Side-chain substitutions in a nanobody against a DUF3788 protein

The target is a DUF3788 domain-containing protein from Bacteroidota.

Target sequence: MDDLSIFPDKAKKPTENNLASKLGKTHDLWKKINSLVLEKYPEGAEEWFYSGKKYGWNYRIKDKKRAIIYFSPRDNFFKAGFIFGNRALKDIMESTISDTIKEELRRAPKYGEGTGLRLDIINDGIIPDIEQLINFKLKY

Starting nanobody (VHH), numbered sequentially along the chain: QLQLVESGGGLVQAGGSMRLSCAASRNITNAVVGWHRQAPGKQRELVAKIFKGFTNYADSVKGRFTISRDNTKNTVYLQMNSLKVEDTAVYYCAAHDLRTVKTYWGQGTQVTVSS

The two are predicted to dock like this:
């Protein structure tokens, strides 16, 4: 439930109009965060991808080697996702990232090559943290 | 590299107001800049930060403190109103430099709120 995209049907790849309708006012934040990534990495590859029945359709911006950020659409909001390696995680913990995000990262399970972070994007108060997180992700 | 100099601290009565300033040695328009504080015996905590027109505040200061910036002076401000004894701390300016991906800290300014 909490992991499932608002676009669950494999046969129905989301359109821009679908996204705008479901995100409502937070669609502007999706576009803003997208532009923050592309300002730092203009060659970023944007794509929808289907991750099975558990997750549905989600969106990502990739460089040549990995996703920079994931977007997981919900009803009138979305989740922004990152996977951080150990070097980035160390930098984040020593940085000015908000304490609530640091606490979430401390509690997150560590898998294979990274630690996952998923943030609810409901309003623009998260934007300073998102900018820093993108910056740390692209450093490594 | 990037130098940050805080000013405006001092002694103030509870209920009073104070404005802190953080002057940067170069342009910070595209930096994430903020204020942290450390009270005696406590860990340093985020107070407020700003990136362009976007702001974030600790719950303990929402509605009382306002962060702002003047890009023409490379300066970030913290307006502190309705001060409480619990706000007593050394206040540090910090900047996340987007180019170097490093955090730079000022030397701190003492704020003391007396009852």
């Amino acid at each position: 439930m909490d992991d499932l995209s608002i676009f669950p049907d494999k046969a129905k790849k989301p359109t821009e109009n679908n996204l705008a309708s479901k995100l409502g006012k937070t669609h502007d934040l999706w576009k803003k965060i997208n532009s923050l990534v592309l300002e730092k990495y203009p060659e970023g590859a944007e794509e929808w991808f289907y991750s099975g029945k558990k997750y549905g359709w989600n969106y990502r911006i990739k460089d040549k080697k990995r996703a920079i950020i994931y977007f997981s659409p919900r009803d009138n909001f979305f989740k922004a996702g990152f996977i951080f390696g150990n070097r980035a995680l160390k930098d984040i913990m020593e940085s000015t990232i908000s304490d609530t995000i640091k606490e979430e990262l401390r509690r997150a399970p560590k898998y294979g090559e990274g630690t996952g972070l998923r943030l609810d994007i409901i309003n623009d108060g998260i934007i300073p943290d998102i900018e820093q997180l993108i910056n740390f992700k692209l450093k490594y | 590299q990037l130098q940050l100099v805080e000013s405006g601290g001092g002694l103030v009565q509870a209920g009073g107001s104070m404005r802190l300033s953080c002057a940067a040695s170069r342009n910070i328009t595209n930096a994430v800049v903020g204020w942290h504080r450390q009270a005696p015996g406590k860990q340093r905590e985020l107070v407020a930060k700003i990136f362009k027109g976007f702001t974030n505040y600790a719950d303990s200061v929402k509605g009382r403190f306002t962060i702002s910036r003047d890009n023409t002076k490379n300066t970030v401000y913290l307006q502190m109103n309705s001060l409480k004894v619990e706000d007593t701390a050394v206040y540090y300016c910090a900047a996340h430099d987007l180019r170097t991906v490093k955090t730079y800290w000022g030397q701190g300014t003492q704020v003391t709120v007396s009852s």

Every structure, and every gain, loss or lack of change in binding, is computed rather than measured.

V101D is predicted to weaken binding to the target greatly. In the starting nanobody, our parent sequence, Val101 of CDR3 rests against the target's helical residues Asn135, Phe136 and Lys139. With aspartate, no reliable bound structure emerges. A carboxylate could in principle pair with Lys139, but the cost of stripping its water beside Phe136 probably outweighs that benefit.

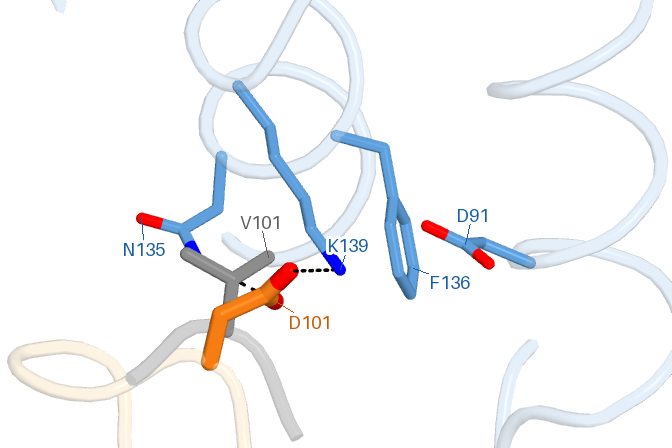
V101D, with the old side chain in gray, the new one in orange, and target residues Asp91, Asn135, Phe136 and Lys139 in blue. In every panel, a dashed line is a polar contact in that particular model; the text follows the consensus of the predictions, so the two can differ.

Predicted binding by the F54H design trails far behind that of the parent sequence. Phe54 in CDR2 lies against the target's Lys32, Asp124, Ile127 and Pro128, whereas the histidine design cannot be placed with confidence. Histidine keeps a flat ring but is smaller and more polar, which likely suits Ile127 and Pro128 poorly.

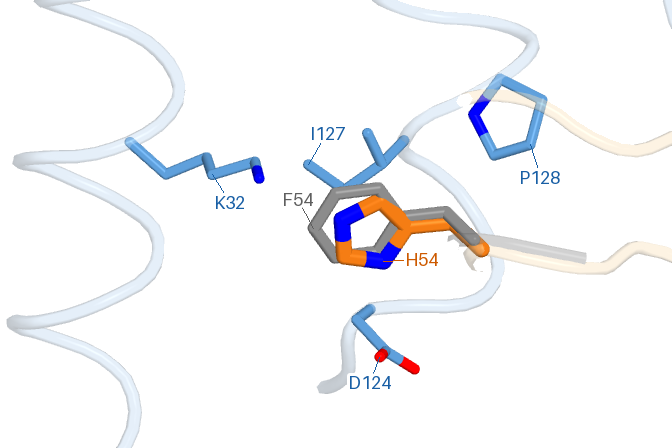
F54H beside target residues Lys32, Asp124, Ile127 and Pro128.

With the parent sequence as the baseline, F54V sharply lowers computed affinity, and the complex is again uncertain. Valine is nonpolar, but short and branched. Taken with histidine, it suggests that this patch needs both the hydrophobicity and the reach of phenylalanine.

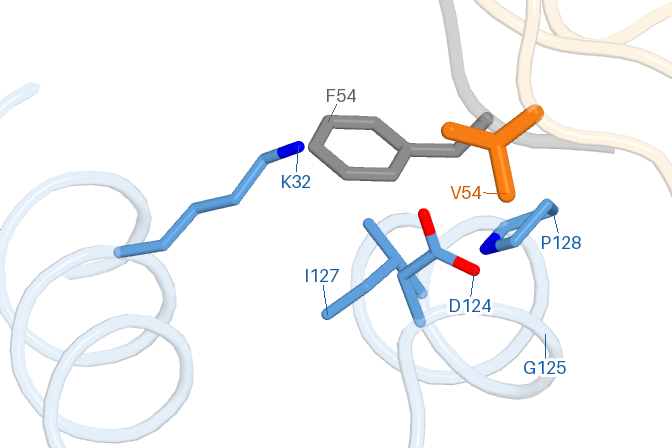
F54V beside target residues Lys32, Asp124, Gly125, Ile127 and Pro128.

H96F yields a binder expected to grip the target about as firmly as the parent sequence does. His96 in CDR3 contacts the target's Gln132 and Phe136 and hydrogen-bonds to its Asn135. Phenylalanine touches all three without the hydrogen bond, and framework Leu46 loses contact with the target's Ser98. Packing may compensate for the missing bond, but His96 stays.

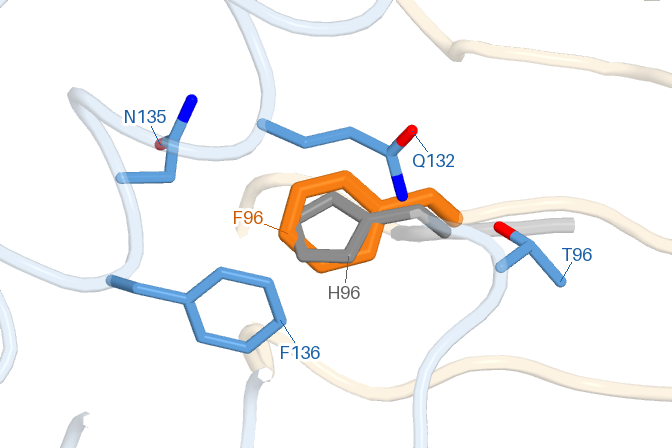
H96F among target residues Thr96, Gln132, Asn135 and Phe136.

Modelled binding after T55I is about the same. Either side chain at this CDR2 position only grazes the target's Gly125 and Pro128. The binder's neighboring Asn56 gains hydrogen bonds to the target's Ser98 and Asp129, a reminder that added bonds need not improve a design. The substitution is not kept.

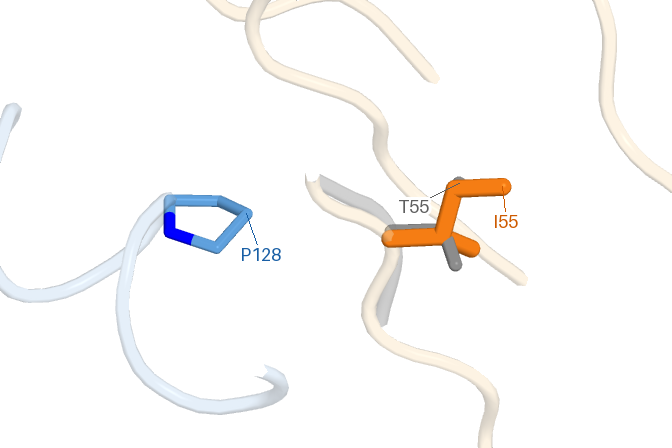
T55I near target residue Pro128.

V101W greatly weakens predicted binding. Valine's fit against the target's Asn135, Phe136 and Lys139 gives way to a complex with no dependable arrangement. Tryptophan is largely nonpolar, so the likely problem here is bulk, where for aspartate it is charge.

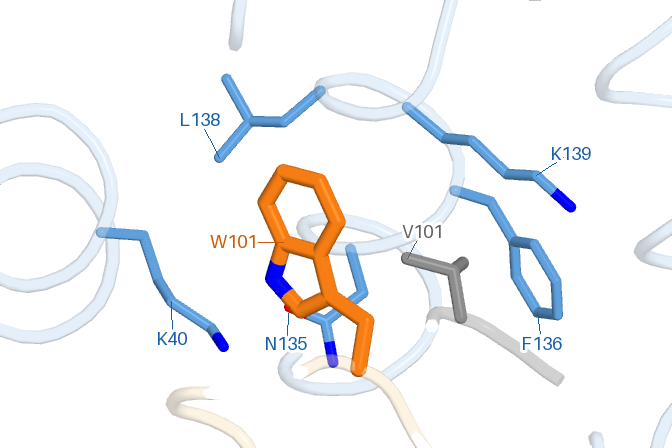
V101W with target residues Lys40, Asn135, Phe136, Leu138 and Lys139.

Computed binding by the T55Y design surpasses that of the parent sequence. Like threonine, tyrosine only brushes the target's Gly125 and Pro128, and the binder's Leu46 loses its contact with the target's Ser98. These contacts do not explain the gain. T55Y joins the parent sequence.

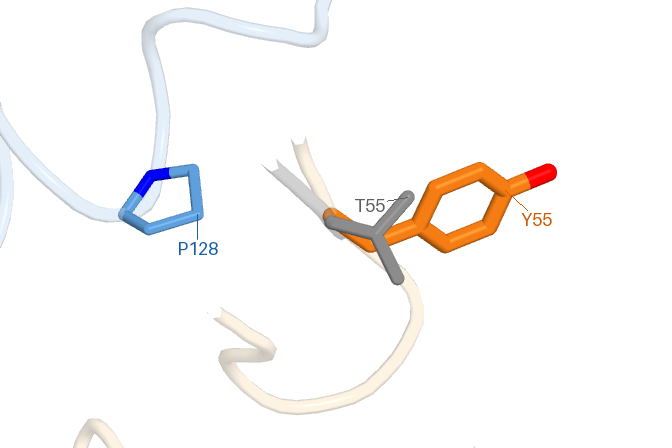
T55Y near target residue Pro128.

Relative to this new parent sequence, H96S lowers predicted affinity. Serine hydrogen-bonds to the target's Gln132, but gives up histidine's packing against Gln132 and Phe136 and its bond to Asn135. Since phenylalanine is tolerated without that bond, the loss of side-chain volume is the more likely cause. His96 is retained.

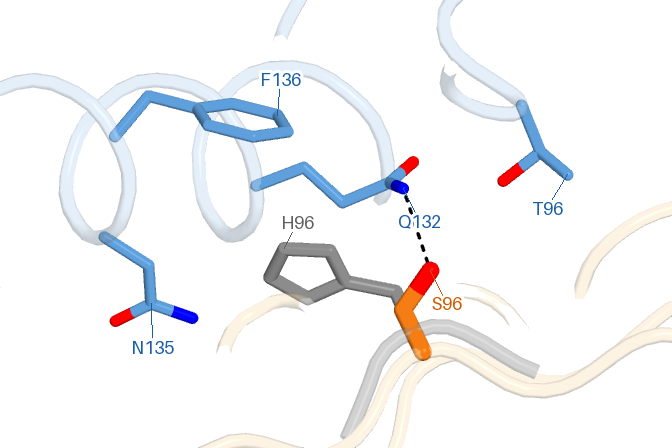
H96S among target residues Thr96, Gln132, Asn135 and Phe136.

L98F yields a binder predicted to grip the target more firmly than the parent sequence does. Leu98 in CDR3 contacts the target's Glu131 in the starting design and its Lys40 in the current parent. Phenylalanine makes only glancing contact with the target's Glu131 and Asn135, leaving the improvement without a clear structural cause. L98F is carried forward with T55Y.

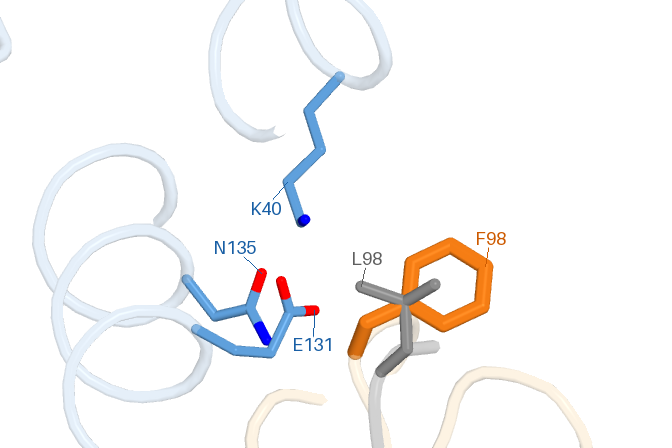
L98F with target residues Lys40, Glu131 and Asn135.

Binding after K49H is expected to be stronger. Lys49 in CDR2 forms a salt bridge with the target's Asp129, hydrogen-bonds to its Gln132 and the backbone of its Thr96, and leans on its Pro128. Histidine keeps the backbone bond and the proline contact and adds packing against the target's Ile97, while losing the salt bridge and the Gln132 bond.

Nearby contacts shift too. The binder's Val32 now reaches the target's Thr96 and Pro128, and framework His36 hydrogen-bonds to that threonine. Meanwhile the binder's Asn56 loses its bond to the backbone of the target's Gly125, and framework Trp105 no longer rests on Thr96. A compact, mostly neutral ring may fit more snugly and cost less to bury than lysine. K49H enters the parent sequence.

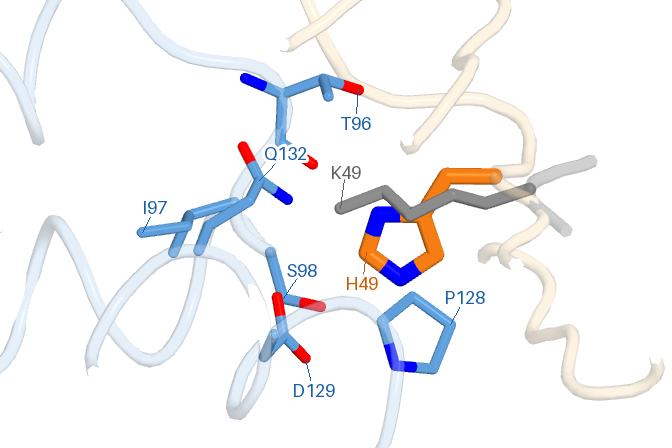
K49H among target residues Thr96, Ile97, Ser98, Pro128, Asp129 and Gln132.

V101A leaves modelled binding essentially unchanged. Alanine still meets the target's Asn135, Phe136 and Lys139, although the parent's backbone hydrogen bond from position 101 to Lys139 disappears. Alongside aspartate and tryptophan, this suggests that a small nonpolar side chain is what matters here. Val101 stays.

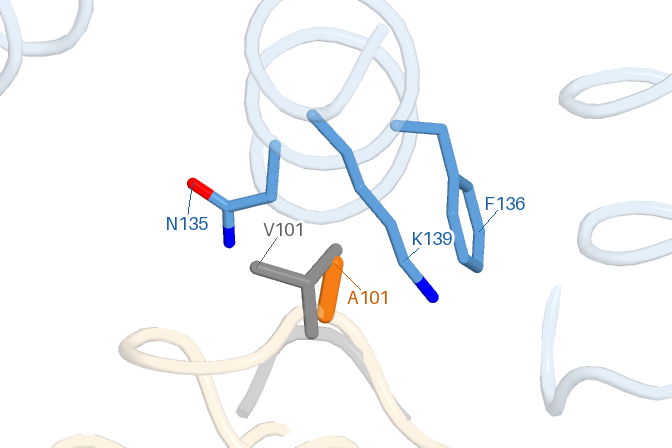
V101A with target residues Asn135, Phe136 and Lys139.

Predicted binding by the F51I design falls far short of that of the parent sequence. Phe51 in CDR2 spans the target's Leu36, Ile127, Pro128 and Glu131, while isoleucine reaches only Pro128. The binder's Val32 also loses contact with the target's Thr96 and Glu131. Hydrophobicity alone seems insufficient, probably because it takes a broad ring to cover this surface. Phe51 is retained.

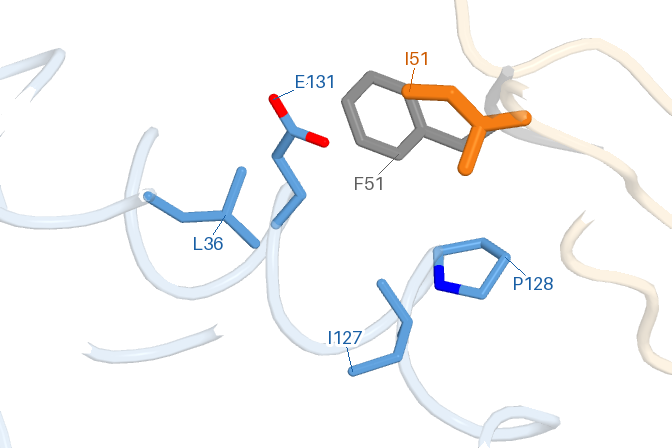
F51I beside target residues Leu36, Ile127, Pro128 and Glu131.

With the parent sequence as the baseline, H49D lowers expected affinity by a wide margin. His49 bonds to the backbone of the target's Thr96 and sits against its Ile97 and Pro128, but the aspartate design gives no trustworthy complex to compare. A carboxylate cannot donate a hydrogen bond and would lie near the target's Asp129, so lost bonding and charge repulsion are plausible causes.

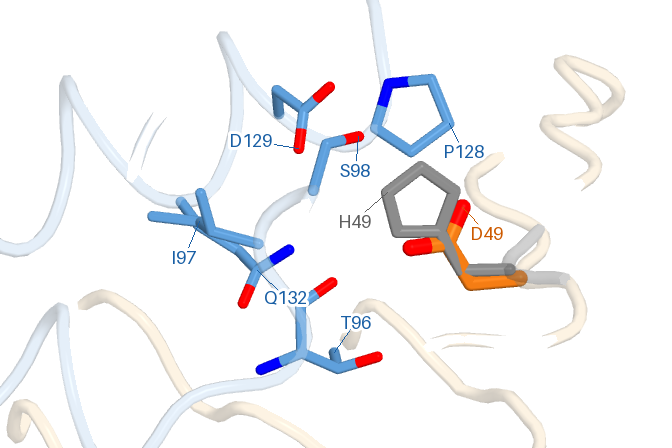
H49D laid onto the parent's pose, with target residues Thr96, Ile97, Ser98, Pro128, Asp129 and Gln132.

H96Q yields a binder computed to hold the target about as firmly as the parent sequence does. Glutamine preserves the contact with the target's Gln132 and the hydrogen bond to its Asn135, though not the packing against Phe136. Like phenylalanine and unlike serine, it appears long enough to stand in for histidine. The parent sequence is unchanged.

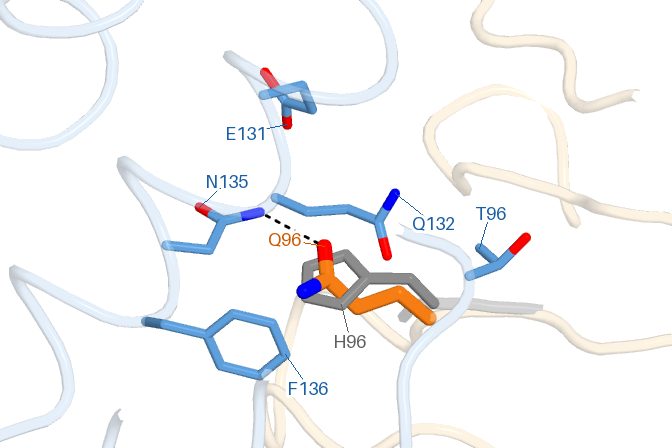
H96Q among target residues Thr96, Glu131, Gln132, Asn135 and Phe136.

Predicted binding after F98N is much the same. Asparagine, like phenylalanine, scarcely meets the target's Glu131 and Asn135. That a small polar residue does as well suggests that the earlier gain over leucine does not depend on an aromatic ring. Phe98 stays.

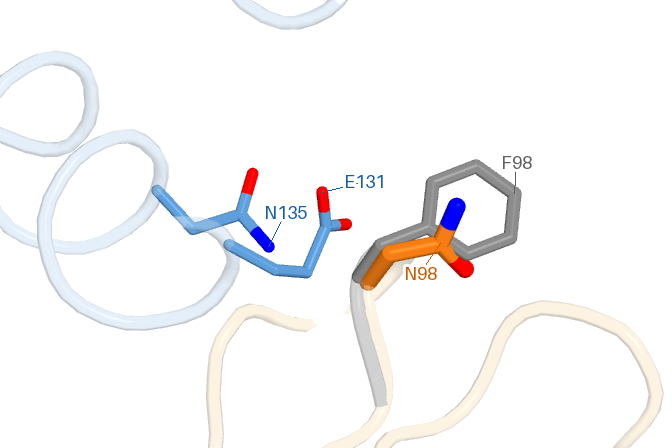
F98N near target residues Glu131 and Asn135.

The best design overall is K49H+T55Y+L98F, which has a confidently modelled interface and is predicted to bind far better than the starting nanobody.

Final sequence: QLQLVESGGGLVQAGGSMRLSCAASRNITNAVVGWHRQAPGKQRELVAHIFKGFYNYADSVKGRFTISRDNTKNTVYLQMNSLKVEDTAVYYCAAHDFRTVKTYWGQGTQVTVSS

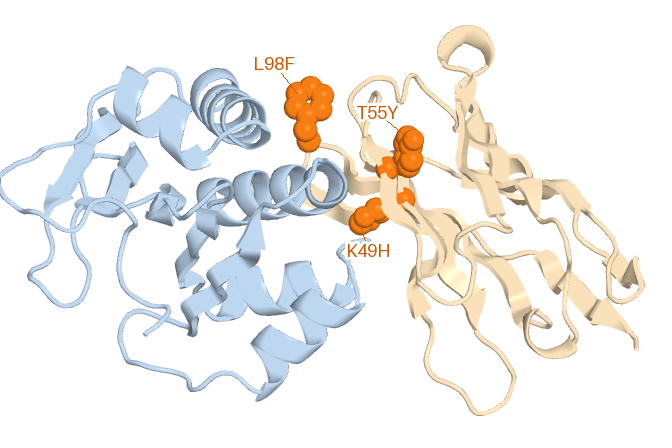
The whole final complex, with the target in pale blue, the binder in pale orange and the side chains of K49H+T55Y+L98F as orange spheres.

Against this target, the predictions favor phenylalanines at binder positions 51 and 54, covering the nonpolar surface around the target's Leu36, Ile127 and Pro128. Each smaller or more polar replacement tried there is very costly. At binder position 49, facing the target's Thr96, Ile97 and Pro128, they favor histidine over lysine despite the lost salt bridge, and strongly disfavor aspartate. The binder's Val32 and framework His36, Leu46 and Trp105 also contact the target, but their preferences are untested.

Along the target helix bearing Gln132, Asn135, Phe136 and Lys139, the predictions favor a side chain with some reach at binder position 96: histidine, glutamine or phenylalanine rather than serine. Position 101 does best when small and nonpolar, as valine or alanine, avoiding the charge of aspartate and the bulk of tryptophan. At the edge of the interface, they favor tyrosine at binder position 55 and phenylalanine or asparagine at 98, for reasons the contacts do not reveal.